Side-chain changes in an antibody Fv against a Haladaptatus transcriptional regulator

The target was a transcriptional regulator from an unclassified Haladaptatus, possibly one domain of it.

Target sequence: MCDSRGDPASEYETGVERAVLQTLADSTPRHAMEIADAVSHHPITVERACSRLVERGHIRSLTGGYFERTERGERLLDARAEVRI

Starting Fv, numbered sequentially along each chain: VH: DVQLQESGPSLVKPSQTLSLTCSVTGDSVTNGYWSWIRKFPGNRLEYMGFVNYIGSIFYNPSLKSRISITRDTSKNQYYLDLNSVTTEDTATYYCANGPGDYWGQGTLVTVSA VL: DIVLTQSPATLSVTPGNSVSLSCRASQSIEDYLHWYQQKSHESPRLLIKYATERESGIPSRFSGSGSGTDFTLSINSVETEDFGMYFCQQTVESLVTFGGGTKLEIK

Computed backbone of the complex, before any changes:
């Protein structure tokens, strides 16, 4: 049963997905293989995490297997940082 | 449909290099990920490593000093070299697409004097 | 390394009955858990990916459940062609690891 409060993206973010998003926190596009190396996860796992983040609008897919963070993805990272304080 | 087939010697002497070929049909070795996996007597599976679509390589750290995975895109093949083998390397060797979406038939390699 | 522990090691069942196979991970692997079947003298065959997603061509009597550290493969109404070895596999880390297997055999 879904939570009725209306921010399902932060409620369903996984640890792998957050690690991927964090590698894209600057404005530099990164290749899926570069992301996989940075997070020490299997490339197939990273590619699936990227697909889910694209589906939710937190990152966007670019030509050649590159990804970059969207403004919506930036807000998700900022919300997580504020909660930790 | 992707098909993979291992080929190479079934018997290798200790201290030699074990060399296997995986021939791929139904897809290009320049797409996706291409793995080597082995199964020891007693049903233990060990992931050995992969080569991916941009040519990047991962090796199991326990094998890193002895293993080499390469590919030949013109022949649509990829290869396993395992140096300095011992009887503990006796296993059935499989090539596989990705982490195991499709597997080859498997080839038993025995390391014996 | 992420260790996957499968239980039981051997499961004896009469065809037509249902069974559950367990796989437990030494740390959370989220849903990056996959199930394989290997019959005698055959290569492993992917059954379930990402804990619950049945692969194309796999009979509906196979289903997977779980997330995090505890995972189950269920086989409803076991058929004679289902006997063999079953392995779980994690892909969350670059070093892929497998469980030790469960042998499903006729009672």
């Amino acid at each position: 049963m879904c939570d009725s409060r209306g921010d399902p993206a932060s409620e369903y973010e996984t640890g792998v997905e957050r690690a991927v998003l964090q590698t894209l926190a600057d404005s530099t596009p990164r290749h899926a293989m570069e992301i996989a190396d940075a997070v020490s996860h299997h490339p197939i796992t990273v590619e699936r995490a990227c697909s889910r983040l694209v589906e939710r609008g937190h990152i966007r897919s670019l030509t050649g297997g590159y990804f970059e963070r969207t403004e919506r993805g930036e807000r998700l990272l900022d919300a997580r940082a504020e909660v930790r304080i | 449909d992707v098909q993979l087939q291992e080929s190479g010697p079934s018997l290798v002497k200790p201290s030699q290099t074990l060399s296997l070929t995986c021939s791929v049909t139904g897809d290009s070795v320049t797409n996706g990920y291409w793995s080597w996996i082995r199964k020891f007597p007693g049903n233990r599976l060990e992931y050995m490593g992969f080569v991916n679509y941009i040519g990047s390589i991962f090796y199991n750290p326990s094998l890193k000093s002895r293993i080499s995975i390469t590919r030949d895109t013109s022949k649509n093949q990829y290869y396993l070299d395992l140096n300095s083998v011992t009887t503990e390397d006796t296993a059935t060797y499989y090539c596989a697409n990705g982490p195991g979406d499709y597997w080859g038939q498997g080839t038993l390699v025995t390391v014996s004097a | 390394d992420i260790v996957l522990t499968q239980s039981p090691a051997t499961l004896s069942v009469t065809p037509g009955n249902s069974v559950s196979l367990s796989c437990r991970a030494s740390q959370s692997i989220e849903d990056y858990l996959h199930w394989y079947q290997q019959k005698s003298h055959e290569s492993p065959r992917l059954l379930i990916k990402y804990a619950t997603e049945r692969e194309s061509g796999i009979p509906s009597r196979f289903s997977g459940s779980g997330s995090g550290t505890d995972f189950t493969l269920s086989i409803n109404s076991v058929e004679t062609e289902d006997f063999g070895m079953y392995f779980c596999q994690q892909t969350v880390e670059s070093l892929v690891t497998f469980g030790g297997g469960t042998k499903l055999e006729i009672k």

Nothing was measured experimentally; all structures and effects on binding are computational predictions.

The first variant swapped E to P at VL position 30, in CDR-L1. The glutamate had lain against target V16 and hydrogen-bonded to T14 and the backbone of G15 and V16. With proline, predicted engagement was impaired relative to the starting design, which stayed the reference. No reliable pose emerged, but proline probably had no way to replace those bonds.

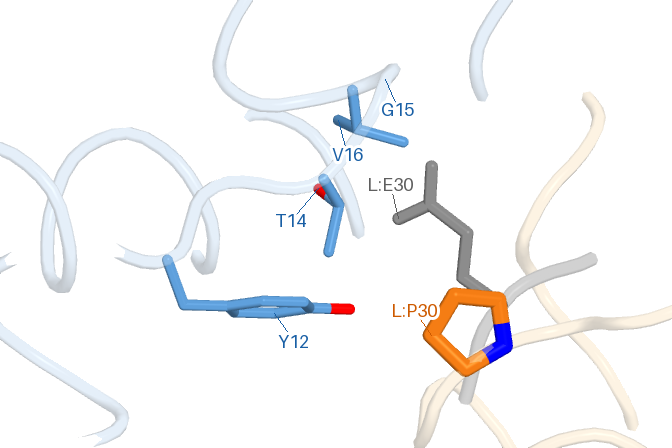
E to P at VL 30 near target T14, G15 and V16, with the old side chain gray, the new one orange and target residues blue. The close-ups each come from a single predicted structure, whose polar contacts are dashed; the text counts only contacts that most of the models share.

Three swaps came next: F to I at VH 50, Y to Q at VL 32 and Y to P at VL 50. The old rings had rested on target H42 and P43, on V16 and T45, and on R48, respectively. The computed outcome was a steep decline, with no dependable pose. Removing three aromatics at once probably cost too much packing.

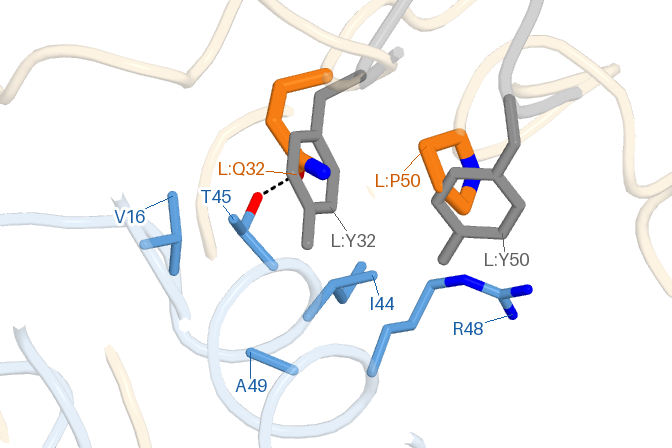
Y to Q at VL 32 and Y to P at VL 50, with target V16, T45 and R48.

In CDR-H2, I to R at VH 54 replaced a residue that only grazed target H31 and M33. Predicted affinity stayed about level, and the reference was kept. The arginine lay against H31 and hydrogen-bonded to it, perhaps too peripherally to matter.

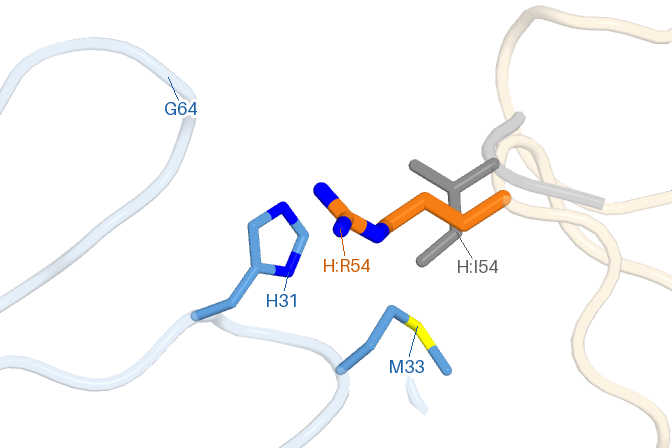
I to R at VH 54, with target H31 and M33.

Another variant paired I to F at that lightly engaged VH 54 with Y to E at VL 32, the ring covering target V16 and T45. Modelled engagement was severely impaired, and the pose was uncertain. A charge against valine seemed the likelier culprit, though the swaps were not separated.

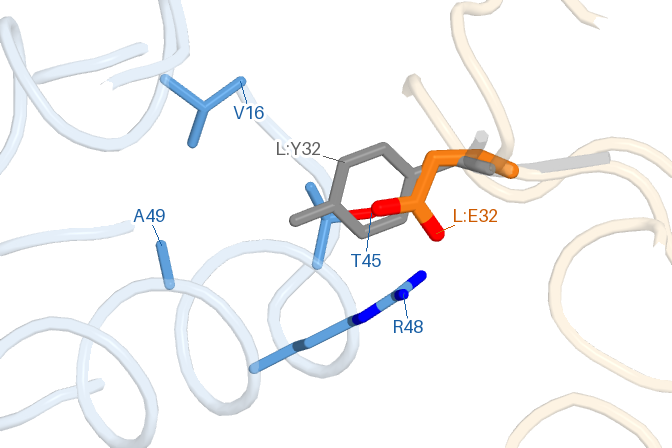
Y to E at VL 32, with target V16, T45 and R48.

Y to R at VH 33 was combined with D to Y at VL 31 and Y to N at VL 32. VH Y33 had covered target P43, I44 and E47 and hydrogen-bonded to E47, while VL D31 had salt-bridged R48 and VL Y32 had covered V16 and T45. The predicted result was a large decline, without a trustworthy pose. Polar groups in place of two packing rings may explain it.

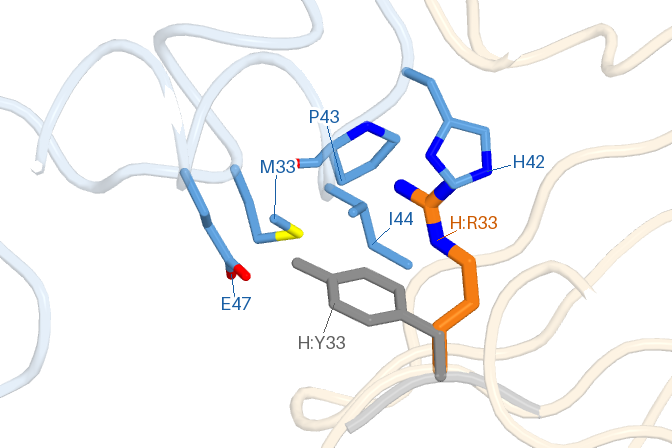
Y to R at VH 33, laid onto the earlier design's pose, with target P43, I44 and E47.

F to V at VH 50 shrank the side chain lying on target H42 and P43. Computed affinity was about unchanged, so the reference stood. Valine hardly reached H42, but framework VH Y47 gained a hydrogen bond to that histidine and VL S94 gained one to the backbone of target S40, possibly offsetting the lost packing.

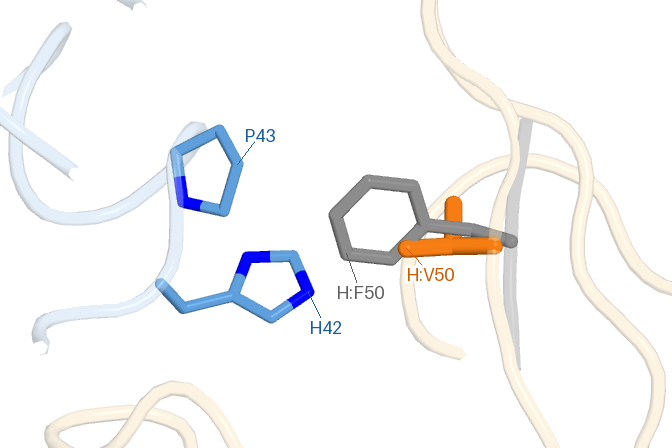
F to V at VH 50, with target H42 and P43.

E to N at VL 30 put a shorter, neutral side chain where glutamate had bonded to target T14, G15 and V16. Predicted engagement was badly impaired, leaving no convincing pose. Together with the proline, this suggested that the site needed glutamate's reach and charge, a carboxylate being a good partner for backbone NH groups at a helix start. Why asparagine fared worse than proline was unclear.

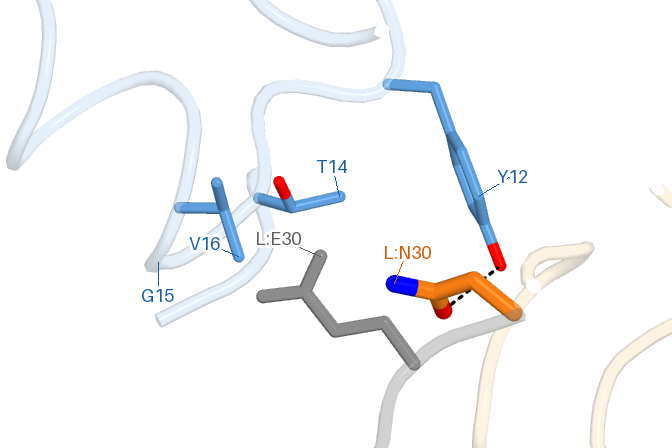
E to N at VL 30, with target T14, G15 and V16.

The next changes were all in VH: Y to F at position 33, Y to W at 53 and G to T at 98. Both tyrosines had hydrogen-bonded to target E47, and the glycine had brushed I44. The modelled outcome was a decline, with no secure pose. Losing both hydroxyls beside E47 may have contributed, as may the added bulk.

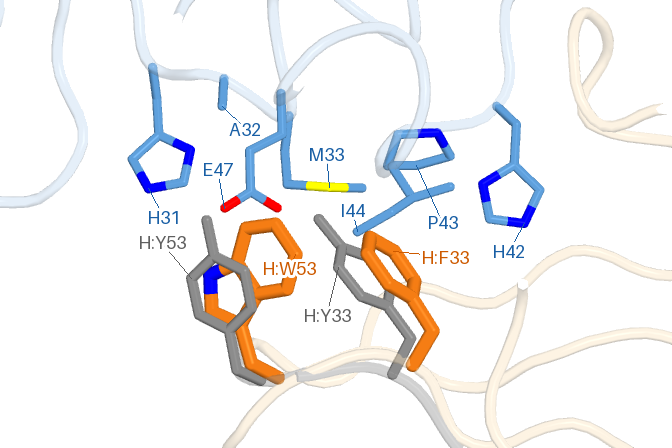
Y to F at VH 33 and Y to W at VH 53, with target M33, P43, I44 and E47.

Y to F at VH 53 then accompanied T to H at VL 91 and V to Q at VL 96. The tyrosine had bonded to target E47, the threonine's backbone had bonded to T45, and the valine had just reached H42. Predicted affinity fell sharply, and the complex could not be placed reliably. Larger CDR-L3 side chains may have crowded the interface while E47 lost a partner.

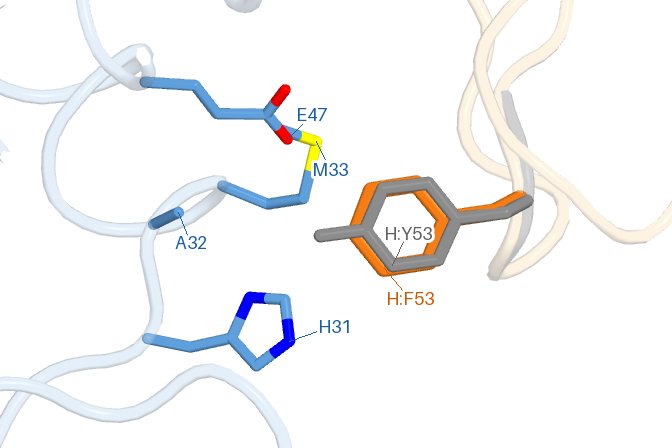
Y to F at VH 53, laid onto the earlier design's pose, with target H31, M33 and E47.

Y to T at VH 33, on its own, removed the CDR-H1 ring that covered target P43 and I44 and bonded to E47. Predicted engagement was enhanced, and this variant became the reference. Threonine packed only against P43. VH Y47 gained a hydrogen bond to target H42 and VH P99 packed on that histidine, while VL V92 lost its backbone bond to H41. The smaller residue probably let the Fv settle differently around H42.

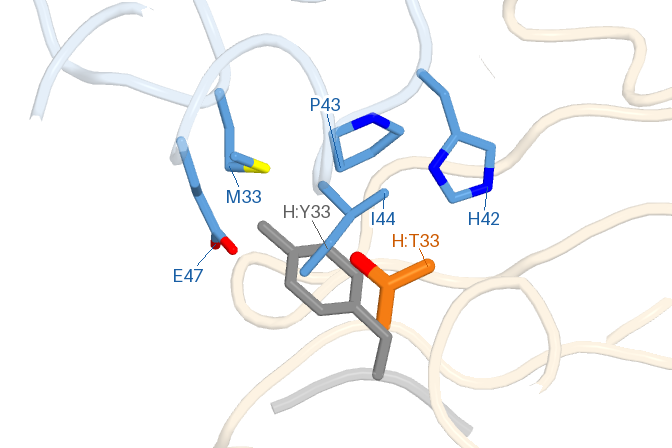
Y to T at VH 33, with target H42, P43, I44 and E47.

Three VL swaps followed on that background: Y to F at position 32, Y to W at 50 and V to I at 92. The tyrosines had lain on target V16 and T45 and on R48, respectively, and the valine had made a backbone-to-backbone bond with H42. The computed outcome was an improvement, and all three were carried forward. VL F32 now also reached target R48, VL W50 spanned I44 and R48, and VL I92 packed on V16, its backbone bonding to H41. VL T91 gained packing on target I44 and VH S56 bonded to D37, although VL D31 lost its salt bridge to R48. Broader nonpolar coverage was the likely benefit, but no single swap could be credited.

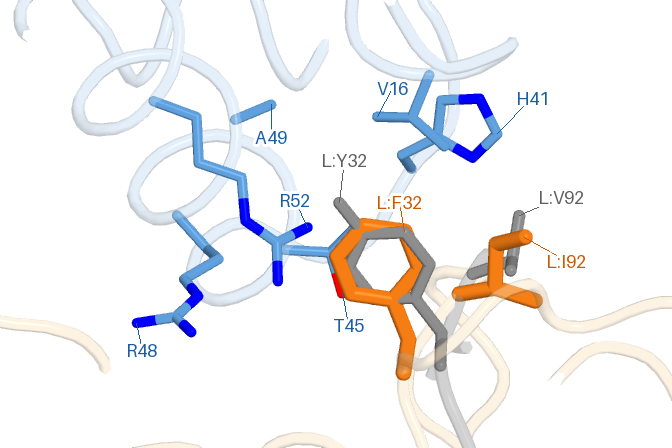
Y to F at VL 32 and V to I at VL 92, with target V16, H41, T45 and R48.

The next variant carried T to M at VH 33, S to A at VH 56 and I to S at VL 92. The old side chains had met target P43, D37 and V16, respectively. Predicted affinity fell far below the reference. Methionine touched both H42 and P43, alanine lost the D37 bond and only skimmed M33, and serine kept the backbone bond to H41 but left V16. VL E30 also lost its packing on target V16, and VL F32 its packing on R48. Uncovering V16 plausibly hurt, and neither the restored salt bridge from VL D31 to R48 nor new packing of VL W50 on T45 made up the loss.

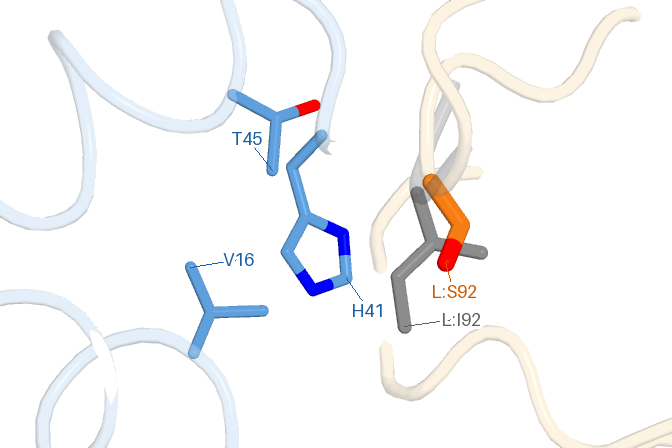
I to S at VL 92, with target V16, H41 and T45.

Y to K at VH 53 was tried with G to D at VH 98, in CDR-H3. In the reference, the tyrosine lay on target H31 and M33, no longer bonded to E47, and the glycine made no consistent contact. Modelled engagement was enhanced, making this the new reference. Lysine kept contact with M33 and salt-bridged E47, while aspartate hydrogen-bonded to H42 and packed against H42 and I44. VH N52 gained packing on target P43, and VL I92 gained a backbone bond with H42. Both new charges found suitable partners, which probably explained their joint benefit.

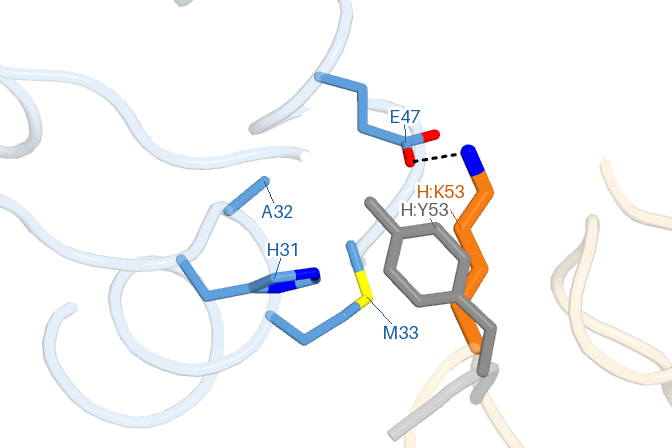
Y to K at VH 53, with target H31, M33 and E47.

I to R at VH 54 returned alongside W to Y at VL 50. The isoleucine had been resting on target M33, and the tryptophan on I44 and R48. The predicted outcome was essentially no change, and neither swap was kept. Arginine packed on H31 and M33 and salt-bridged E34, while tyrosine held R48 but not I44. VH T33 picked up target H42, and VL T91 lost a hydrogen bond to T45. These shifts appeared to matter little overall.

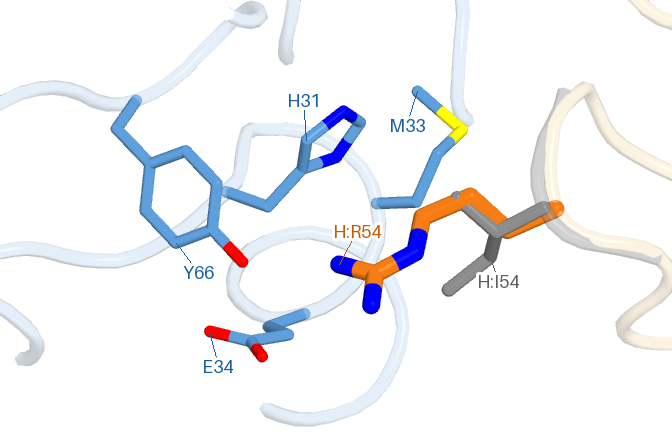
I to R at VH 54, with target H31, M33 and E34.

I to R at VH 54 was also made alone, again replacing the isoleucine on target M33. Computed affinity stayed about level with the unchanged reference. The same packing and E34 salt bridge appeared, so the tyrosine had probably not been masking a gain. An exposed ion pair often barely repays the water it displaces.

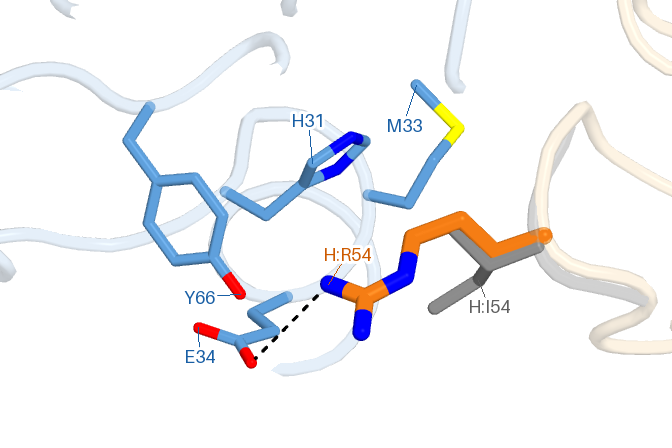
I to R at VH 54 as a single swap, with target H31, M33 and E34.

That I to R swap at VH 54 was then joined by V to I at VH 29 and P to L at VH 99. I54 had packed on target M33 and P99 on I44, while V29 had no stable contact. Predicted engagement was roughly preserved, and the reference remained. VH I29 stayed clear of the target, arginine lay on H31 and M33 without the salt bridge, and leucine scarcely met I44. VH T33 and N52 lost their packing on target P43, and VH D98 its packing on I44. The contacts did not explain why this cost so little.

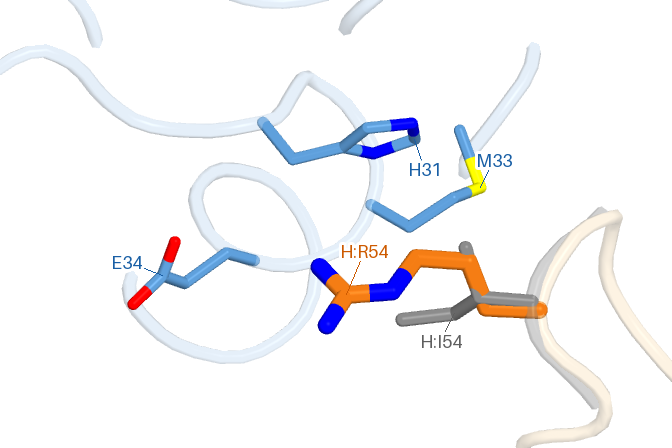
I to R at VH 54, from the three-swap variant, with target H31, M33 and E34.

The best design overall therefore carried VH T33, K53 and D98 with VL F32, W50 and I92. It was predicted to bind far better than the start, with a confidently modelled interface.

Its sequence: VH: DVQLQESGPSLVKPSQTLSLTCSVTGDSVTNGTWSWIRKFPGNRLEYMGFVNKIGSIFYNPSLKSRISITRDTSKNQYYLDLNSVTTEDTATYYCANDPGDYWGQGTLVTVSA VL: DIVLTQSPATLSVTPGNSVSLSCRASQSIEDFLHWYQQKSHESPRLLIKWATERESGIPSRFSGSGSGTDFTLSINSVETEDFGMYFCQQTIESLVTFGGGTKLEIK

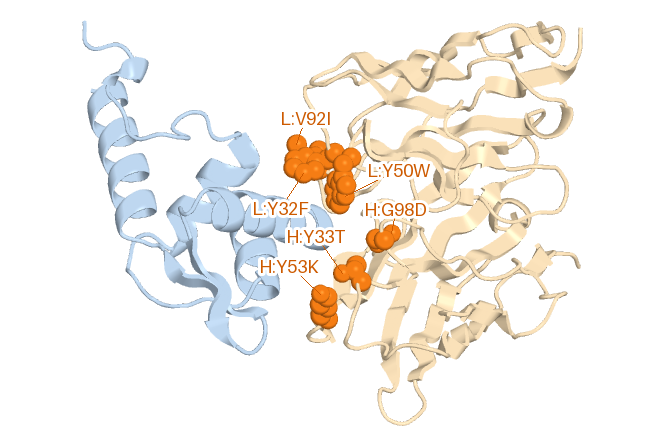
The whole final complex, with the target pale blue, the binder pale orange and side chains that differ from the start as orange spheres.

For this target, the predictions favored glutamate at VL 30 against target T14 to V16, and nonpolar cover over V16, I44, T45 and R48 from aromatics at VL 32 and 50 and isoleucine at VL 92. They favored a small residue at VH 33 beside target P43, and, as a pair, lysine at VH 53 for E47 and aspartate at VH 98 for H42. VH Y47 and the CDR-L3 backbone supplied further hydrogen bonds along target H41 to T45, while VL E53 and D31 paired with R48 and R52. Arginine at VH 54 and valine at VH 50 were tolerated without predicted gain. The clearest thing to avoid was replacing VL E30. Polar residues at VL 32, serine at VL 92 and larger side chains at VL 91 and 96 also looked unfavorable, though they were seen only alongside other swaps.